The target was a TetR family transcriptional regulator from Bacillaceae.

Target sequence: MARQKKFTTDELFQMTRRLLLDHGYEGFSFSVLATRLDVSRGTIYKYFENKEDLVTEYMLYEMNKYLEELKGIHQYELFEDQLDFLLDLMFRDQELLQVIEMGQKIPIQESDRAKLNHEKIETLHIDMYQNLADMIKLGKEQGKVREEIPDSLVLGFIFQSITIPNHFGVPPHEWVRSIKDVIRHGMFKELN

Starting binder sequence: FWPEFFRRVAERIKAKGGNLTKDEIYQILKDTYLEVVKELGGPRSASPFSEVGNIFWVEEQLSPENFEVLLEALREFYENRRNL

The predicted pose of the binder on its target:
Amino acid sequence: MARQKKFTTDELFQMTRRLLLDHGYEGFSFSVLATRLDVSRGTIYKYFENKEDLVTEYMLYEMNKYLEELKGIHQYELFEDQLDFLLDLMFRDQELLQVIEMGQKIPIQESDRAKLNHEKIETLHIDMYQNLADMIKLGKEQGKVREEIPDSLVLGFIFQSITIPNHFGVPPHEWVRSIKDVIRHGMFKELN
Amino acid sequence: FWPEFFRRVAERIKAKGGNLTKDEIYQILKDTYLEVVKELGGPRSASPFSEVGNIFWVEEQLSPENFEVLLEALREFYENRRNL
């Protein structure tokens, strides 16, 4: 007789995140996952044929959540408030960024399920583009974004800022505030 | 994968000149995808920055008219990619 499901989707995904962060993608296994959830491996296999199906579904779940939160950017009428909202969102969940980076290491899959999940994730990137394009358009309309800087480079500085390592023990809130300052105002004074 | 894919897509749209239809751009997406898969293997997951950044870069390469059609075609392409 098959065992009854003993975990919610939330519990499954939270443990999946933890194991990916602790062990990396290569060290993640259904054996460890089943042990942590106090179920058999067979219970996991009822829902997922392989770890790639589970991990891609988890990533789709996180990307959907992130997109819904990103849509909150439109509550602000001023570009600088939208920028602060975006930066705060990006810094709030740095564990998610680590997990997304691990996704780059997932082997090419033959599974139809994993392929479908990747397709859905790619479609979400179009929606993310639209929300960020709206922010940049607002910034240009309000005279806050320099016209000569390509939009892709503006976003490049914003997105890469969260990857700068804090090697010197600066308090996290001060680190984030300083990065916001650099993005908003630059880092040098009275140069010409 | 995706930077090379979008680079070729942009080049091919520009080479055609004028305003392209959704069907024409969709065909470019399909042909370019299969070509890059053959050369580089299938796509891998990438950071949201890279994926979204590629779209912004392509926008900078194309007319507004062709870019809007590209976005429509791209959404349909992503939704049906597994059938290639």

All structures and binding effects described here were computed, and none was measured.

For the binder carrying W2D+A46V+F56R+F67H, predicted association was less favorable than for the starting design, which remained the baseline. On binder helix 3, R56 formed a salt bridge with target D151 but gave up the phenylalanine's packing against target L132, A133 and I136. D2 and H67 also lost their aromatic predecessors' contacts. The new charge pair probably could not repay so much lost nonpolar packing.

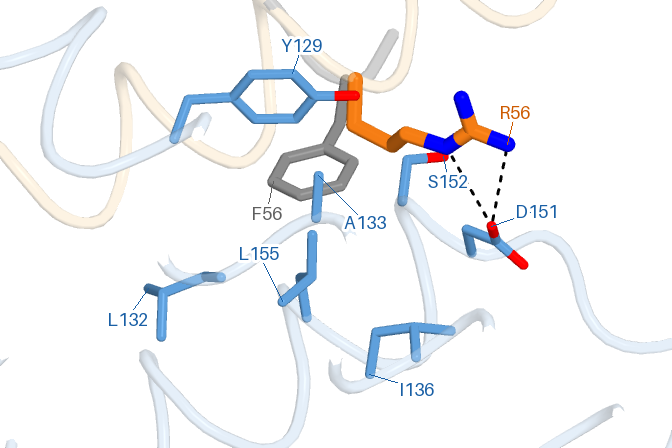
F56R beside target Y129, L132, I136 and D151, with the old side chain gray, the new one orange and target residues blue. Here and below, any dashes link polar atoms that lie close in one sampled model; the text counts only contacts that most of the models share.

With S45A+S50E+Y78F+R82Y, the binder was predicted to bind more tightly, and this mutant became the baseline. On binder helix 4, Y82 traded the arginine's salt bridge with target E119 for wider packing over target K115, H118 and E119, plus a hydrogen bond to H118. A45 lost the serine's hydrogen bond to that histidine, while F78 packed as before. The tyrosine's broader footprint plausibly helped, though no edit was isolated.

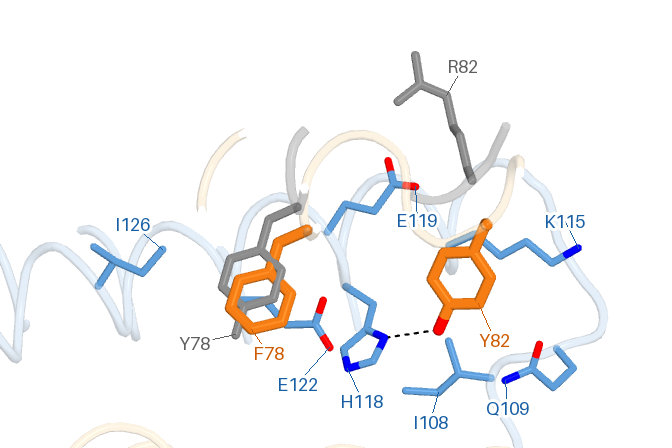
R82Y and Y78F with target K115, H118, E119, E122 and I126.

E51A+E79S had a favorable predicted effect on binding and was carried forward. A51, on helix 3, still rested against target H125 without the glutamate's hydrogen bond, and S79 only grazed target E119 and T123. Binder E50 gained a hydrogen bond to target Q104. Removing acids from a binder facing target E119, E122 and D127 may have eased repulsion.

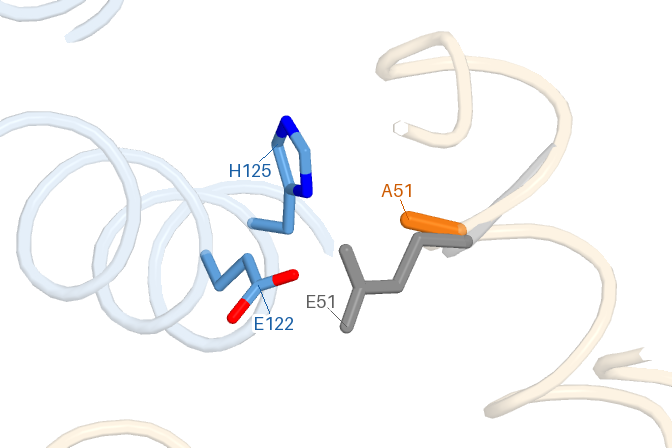
E51A with target E122 and H125.

Under S47N+G53M+S79F+N80V, predicted binding was much worse, so the baseline stood. On helix 3, M53 reached target L155, G156 and F159, which the glycine had not. However, F79 and V80 found no lasting partner, and binder P48 lost its packing on target H125. The methionine may have wedged the helix out of position, but the contacts do not clearly explain so large a drop.

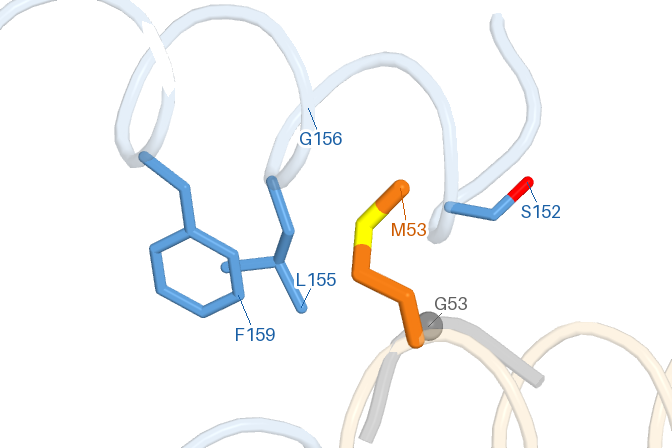
G53M with target S152, L155, G156 and F159.

W2N+R75H sharply compromised predicted affinity and was discarded. On helix 4, H75 still packed against target I126, but a hydrogen bond replaced the arginine's salt bridge with target D127. Histidine is shorter and mostly neutral, so it probably suited that carboxylate less well. W2 had only brushed the target, although its replacement could have affected the binder's own fold.

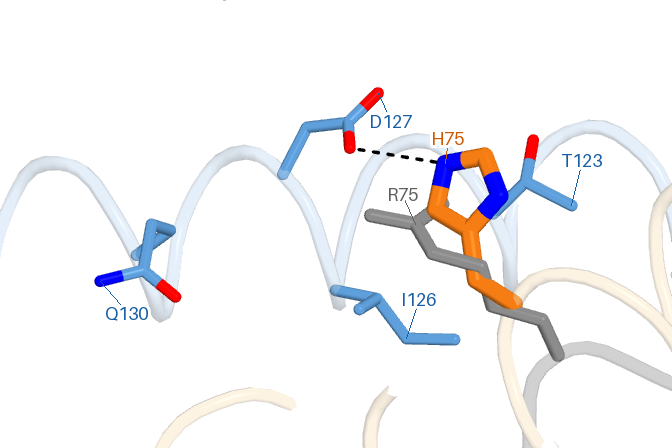
R75H with target T123, I126, D127 and Q130.

For the binder carrying I55V+E59K, predicted association was disfavored relative to the baseline, which was kept. The shorter V55 held on to target Y129 but no longer reached target I126. K59 turned a like-charge encounter with target D151 into a salt bridge, yet lost the glutamate's packing and hydrogen bond with Y129. Contact with this nonpolar and aromatic patch seemed to matter more than the added charge pair.

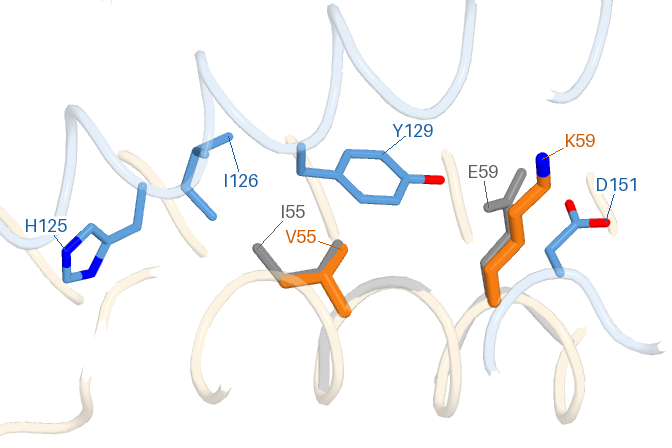
I55V and E59K with target H125, I126, Y129 and D151.

Once G42P+E59Q+F67R was introduced, the binder was expected to bind more tightly, making this the new baseline. Q59 lost the hydrogen bond to target Y129 but kept its packing there, and placed no negative charge near target D151. R67 left Y129, while the loop residue P42 just reached target Q109. Relief of repulsion and a stiffer loop were both plausible contributors.

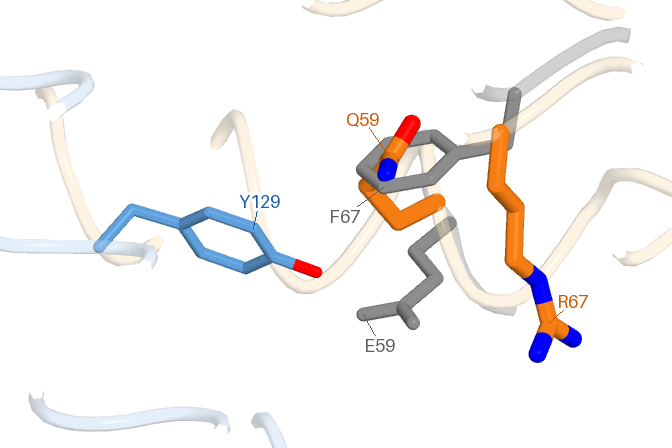
E59Q and F67R with target Y129.

The predicted effect of P48E+V52I was unfavorable, and the mutant was set aside. Early in helix 3, P48 had sat against target M63, I100, H125 and M128. E48 added hydrogen bonds to target Q104 and H125 but lost M128, while I52 added packing on H125. Holding a carboxylate among largely nonpolar side chains probably cost more than those bonds returned.

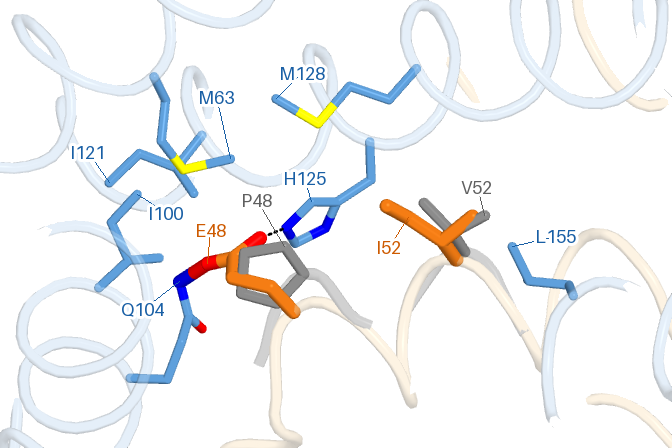
P48E and V52I with target M63, I100, Q104, H125 and M128.

Under P48G+F49I, modelled binding was worse, leaving the baseline unchanged. G48 exchanged all the proline's packing for a backbone hydrogen bond to target H125. I49 gained a backbone hydrogen bond to target E101 and retained target F159, but lost target L97 and I162. Both edits removed nonpolar surface from a hydrophobic region, and glycine may also have loosened the helix.

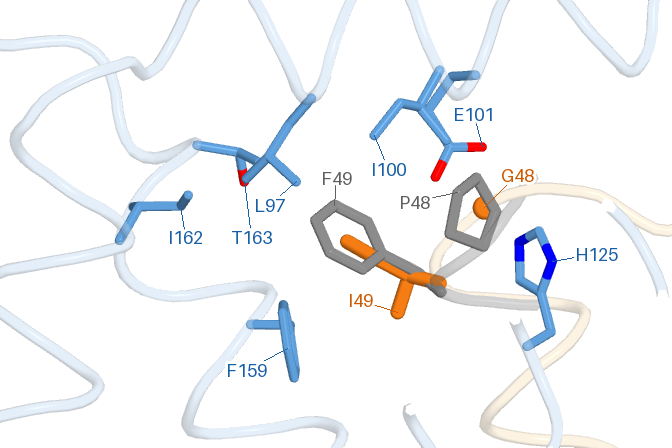
P48G and F49I with target L97, I100, E101, H125, F159 and I162.

F49D+F56L+L71I+N83D reduced predicted affinity and was not kept. D49 lost target L97 and I162, and L56 fell short of target L132 and I136, suggesting that being hydrophobic was not enough without the ring's reach. I71 lost target Q130, and D83 brought a like charge near target E119. Any of these could have contributed.

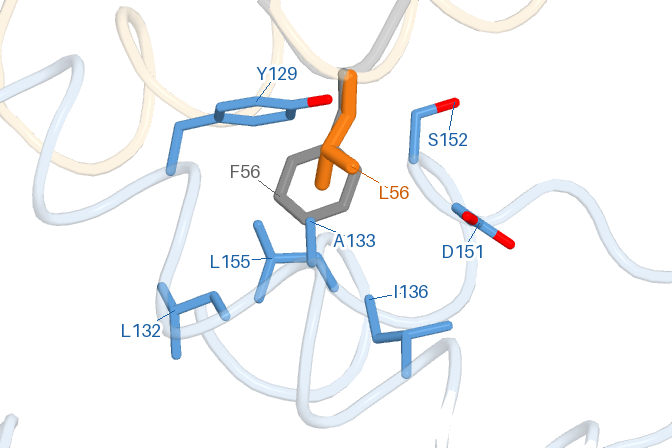
F56L with target Y129, L132, A133, I136 and L155.

For the binder carrying F56N+R81H, computed association was weaker than the baseline's, so neither edit was retained. The small, polar N56 touched target Y129, D151 and L155 but left the pocket lined by target L132, A133 and I136. On helix 4, H81 replaced a salt bridge to target E122 with a hydrogen bond and packing. The vacated pocket and the lost charge were both likely costs.

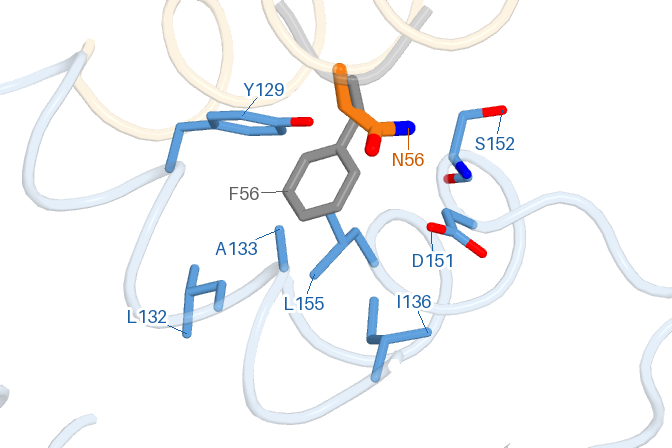
F56N with target Y129, L132, A133, I136, D151 and L155.

With I55D+Y82F, the binder was predicted to bind more loosely, and the baseline held. D55 hydrogen-bonded to target H125 but lost target I126, while binder P48 slipped off target I100 and M128. F82 preserved the tyrosine's packing and added target E122, but had no hydroxyl to bond with target H118. Either the missing hydroxyl or the acid in a nonpolar site could have been responsible.

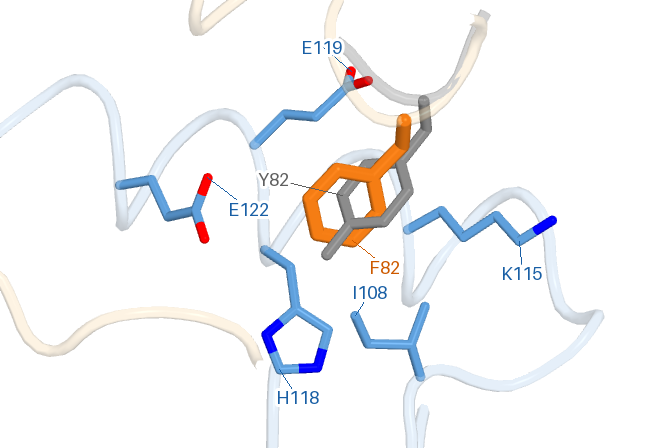
Y82F with target I108, K115, H118, E119 and E122.

A45S+A46Y+P48Q+A51S had a strongly unfavorable predicted effect and was dropped. Q48 lost the proline's contact with target I100, S51 added a hydrogen bond to target H125, and the loop residues S45 and Y46 only skimmed the surface. These modest contact changes did not account for the size of the loss. Removing proline may have altered how helix 3 began.

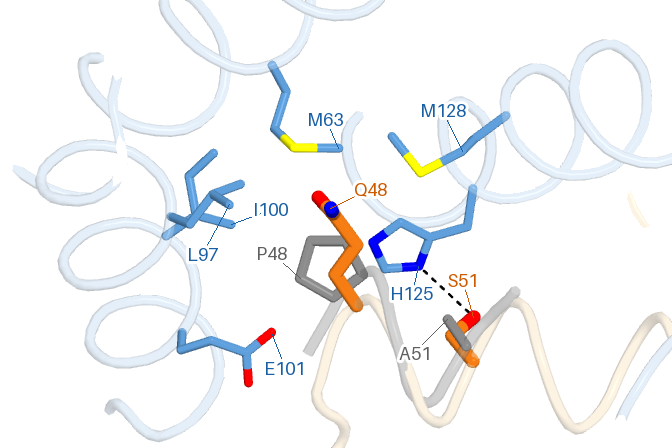
P48Q and A51S with target M63, I100, H125 and M128.

Under V52E+I55S, predicted binding was far worse, and the baseline stayed. No reliable bound arrangement emerged, so the new contacts could not be described. Binder V52 had packed against target M128 and Y129, and I55 against target I126 and Y129. Putting an acid and a small polar residue there probably dismantled the hydrophobic center of the interface.

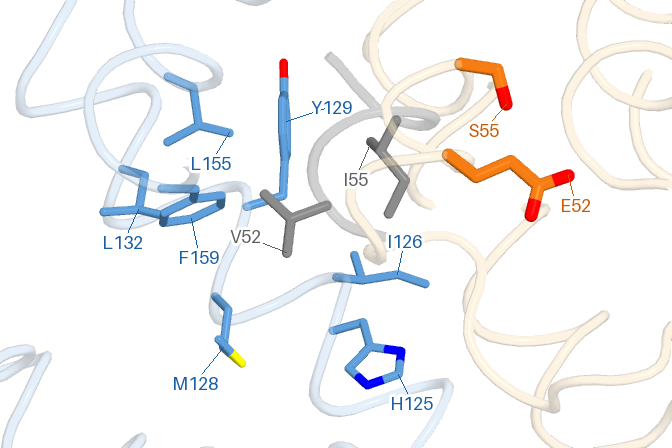
V52E and I55S laid onto the earlier design's pose, with target I126, M128 and Y129.

F49M+F56H+L74I+Y82N greatly lowered predicted affinity and was rejected. M49 kept only target F159. H56 bonded to the backbone of target S152 but lost target L132, A133, I136 and L155. N82 made new hydrogen bonds with target K115 and E119 while losing target I108 and H118. With three aromatic anchors replaced together, the firmer packing of I74 on target I126 apparently could not compensate.

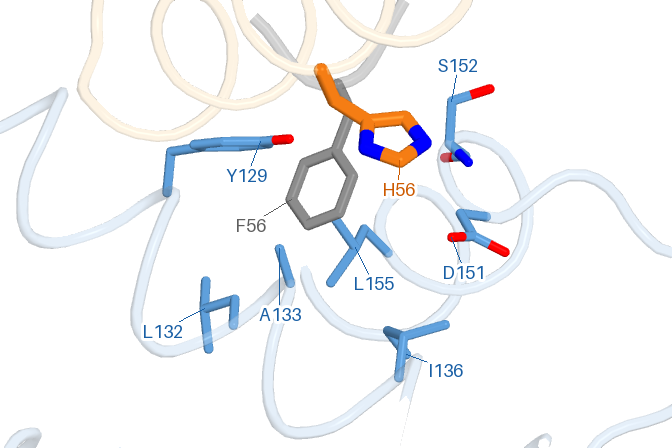
F56H with target Y129, L132, I136, S152 and L155.

For the binder carrying Q59M+S79K+Y82R, predicted association fell well below the baseline's, and the edits were left behind. M59 and K79 made much the same contacts as their predecessors. R82 restored the original salt bridge with target E119 but surrendered packing on target I108, K115 and H118, along with the H118 hydrogen bond. That reversal was the likeliest cause.

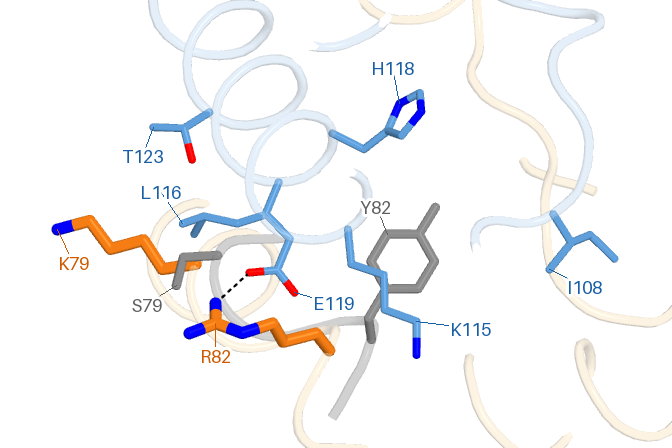
Y82R and S79K with target I108, K115, H118, E119 and T123.

Once P48G+V52F was introduced, the binder was expected to bind much more loosely, so the baseline was retained. G48 again lost the proline's packing. F52 reached further than valine, adding target H125, L132 and F159, but binder A51 came away from H125 and F56 from target I136. The ring may have crowded its neighbors, since glycine had been less damaging when paired with F49I.

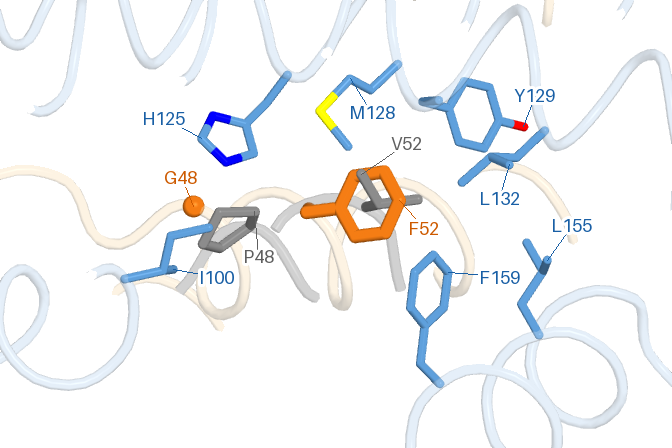
V52F and P48G with target I100, H125, M128, L132 and F159.

The predicted effect of F56W+Y82R was strongly unfavorable, and this mutant was not adopted. W56 kept all the phenylalanine's partners and added a hydrogen bond to target D151, although binder E60 lost one to target S152. R82 again paired with target E119 and lost target I108 and H118. The recurring large drop with Y82R pointed to the tyrosine, leaving tryptophan's own effect unresolved.

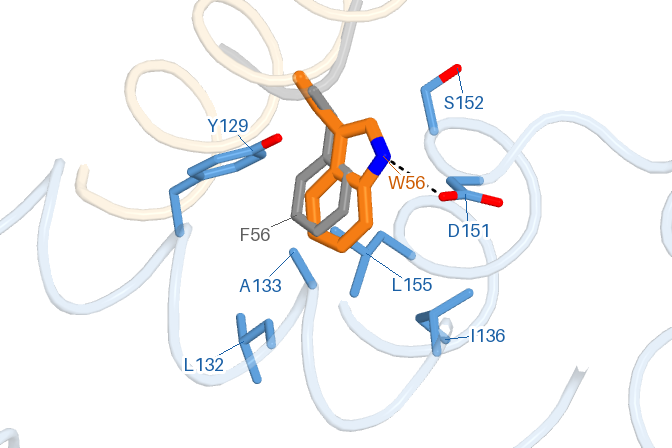
F56W with target Y129, L132, I136, D151 and S152.

The best design combined G42P+S45A+S50E+E51A+E59Q+Y78F+E79S+R82Y+F67R. It was predicted to bind far better than the starting design, with a confidently modelled interface.

Final binder sequence: FWPEFFRRVAERIKAKGGNLTKDEIYQILKDTYLEVVKELGPPRAASPFEAVGNIFWVQEQLSPENREVLLEALREFFSNRYNL

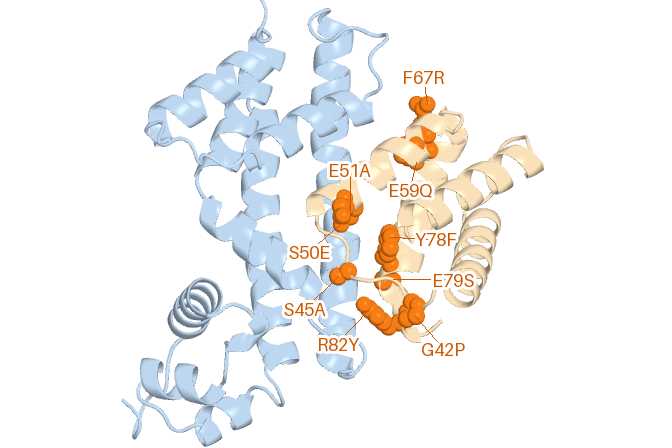
The final complex, with the target pale blue, the binder pale orange and side chains that differ from the start as orange spheres.

The predictions favored a closely fitted nonpolar face on binder helix 3, though every preference was inferred from combined edits. That face used proline at 48 against target M63, I100 and M128, and phenylalanine at 49 against target L97, F159 and I162. Valine at 52 and isoleucine at 55 covered target I126, M128 and Y129, while phenylalanine at 56 reached target L132, A133 and I136. Around this face, the favored design had alanine at 51, neutral glutamine at 59, and E50 and E60 bonded to target Q104 and S152.

On binder helix 4, the predictions favored arginines at 75 and 81 opposite target D127 and E122, and tyrosine at 82 for both packing and a hydrogen bond to target H118. They disfavored shrinking the nonpolar anchors or making them polar, adding bulk at 52 or 53, and giving up broad packing for a salt bridge or hydrogen bond.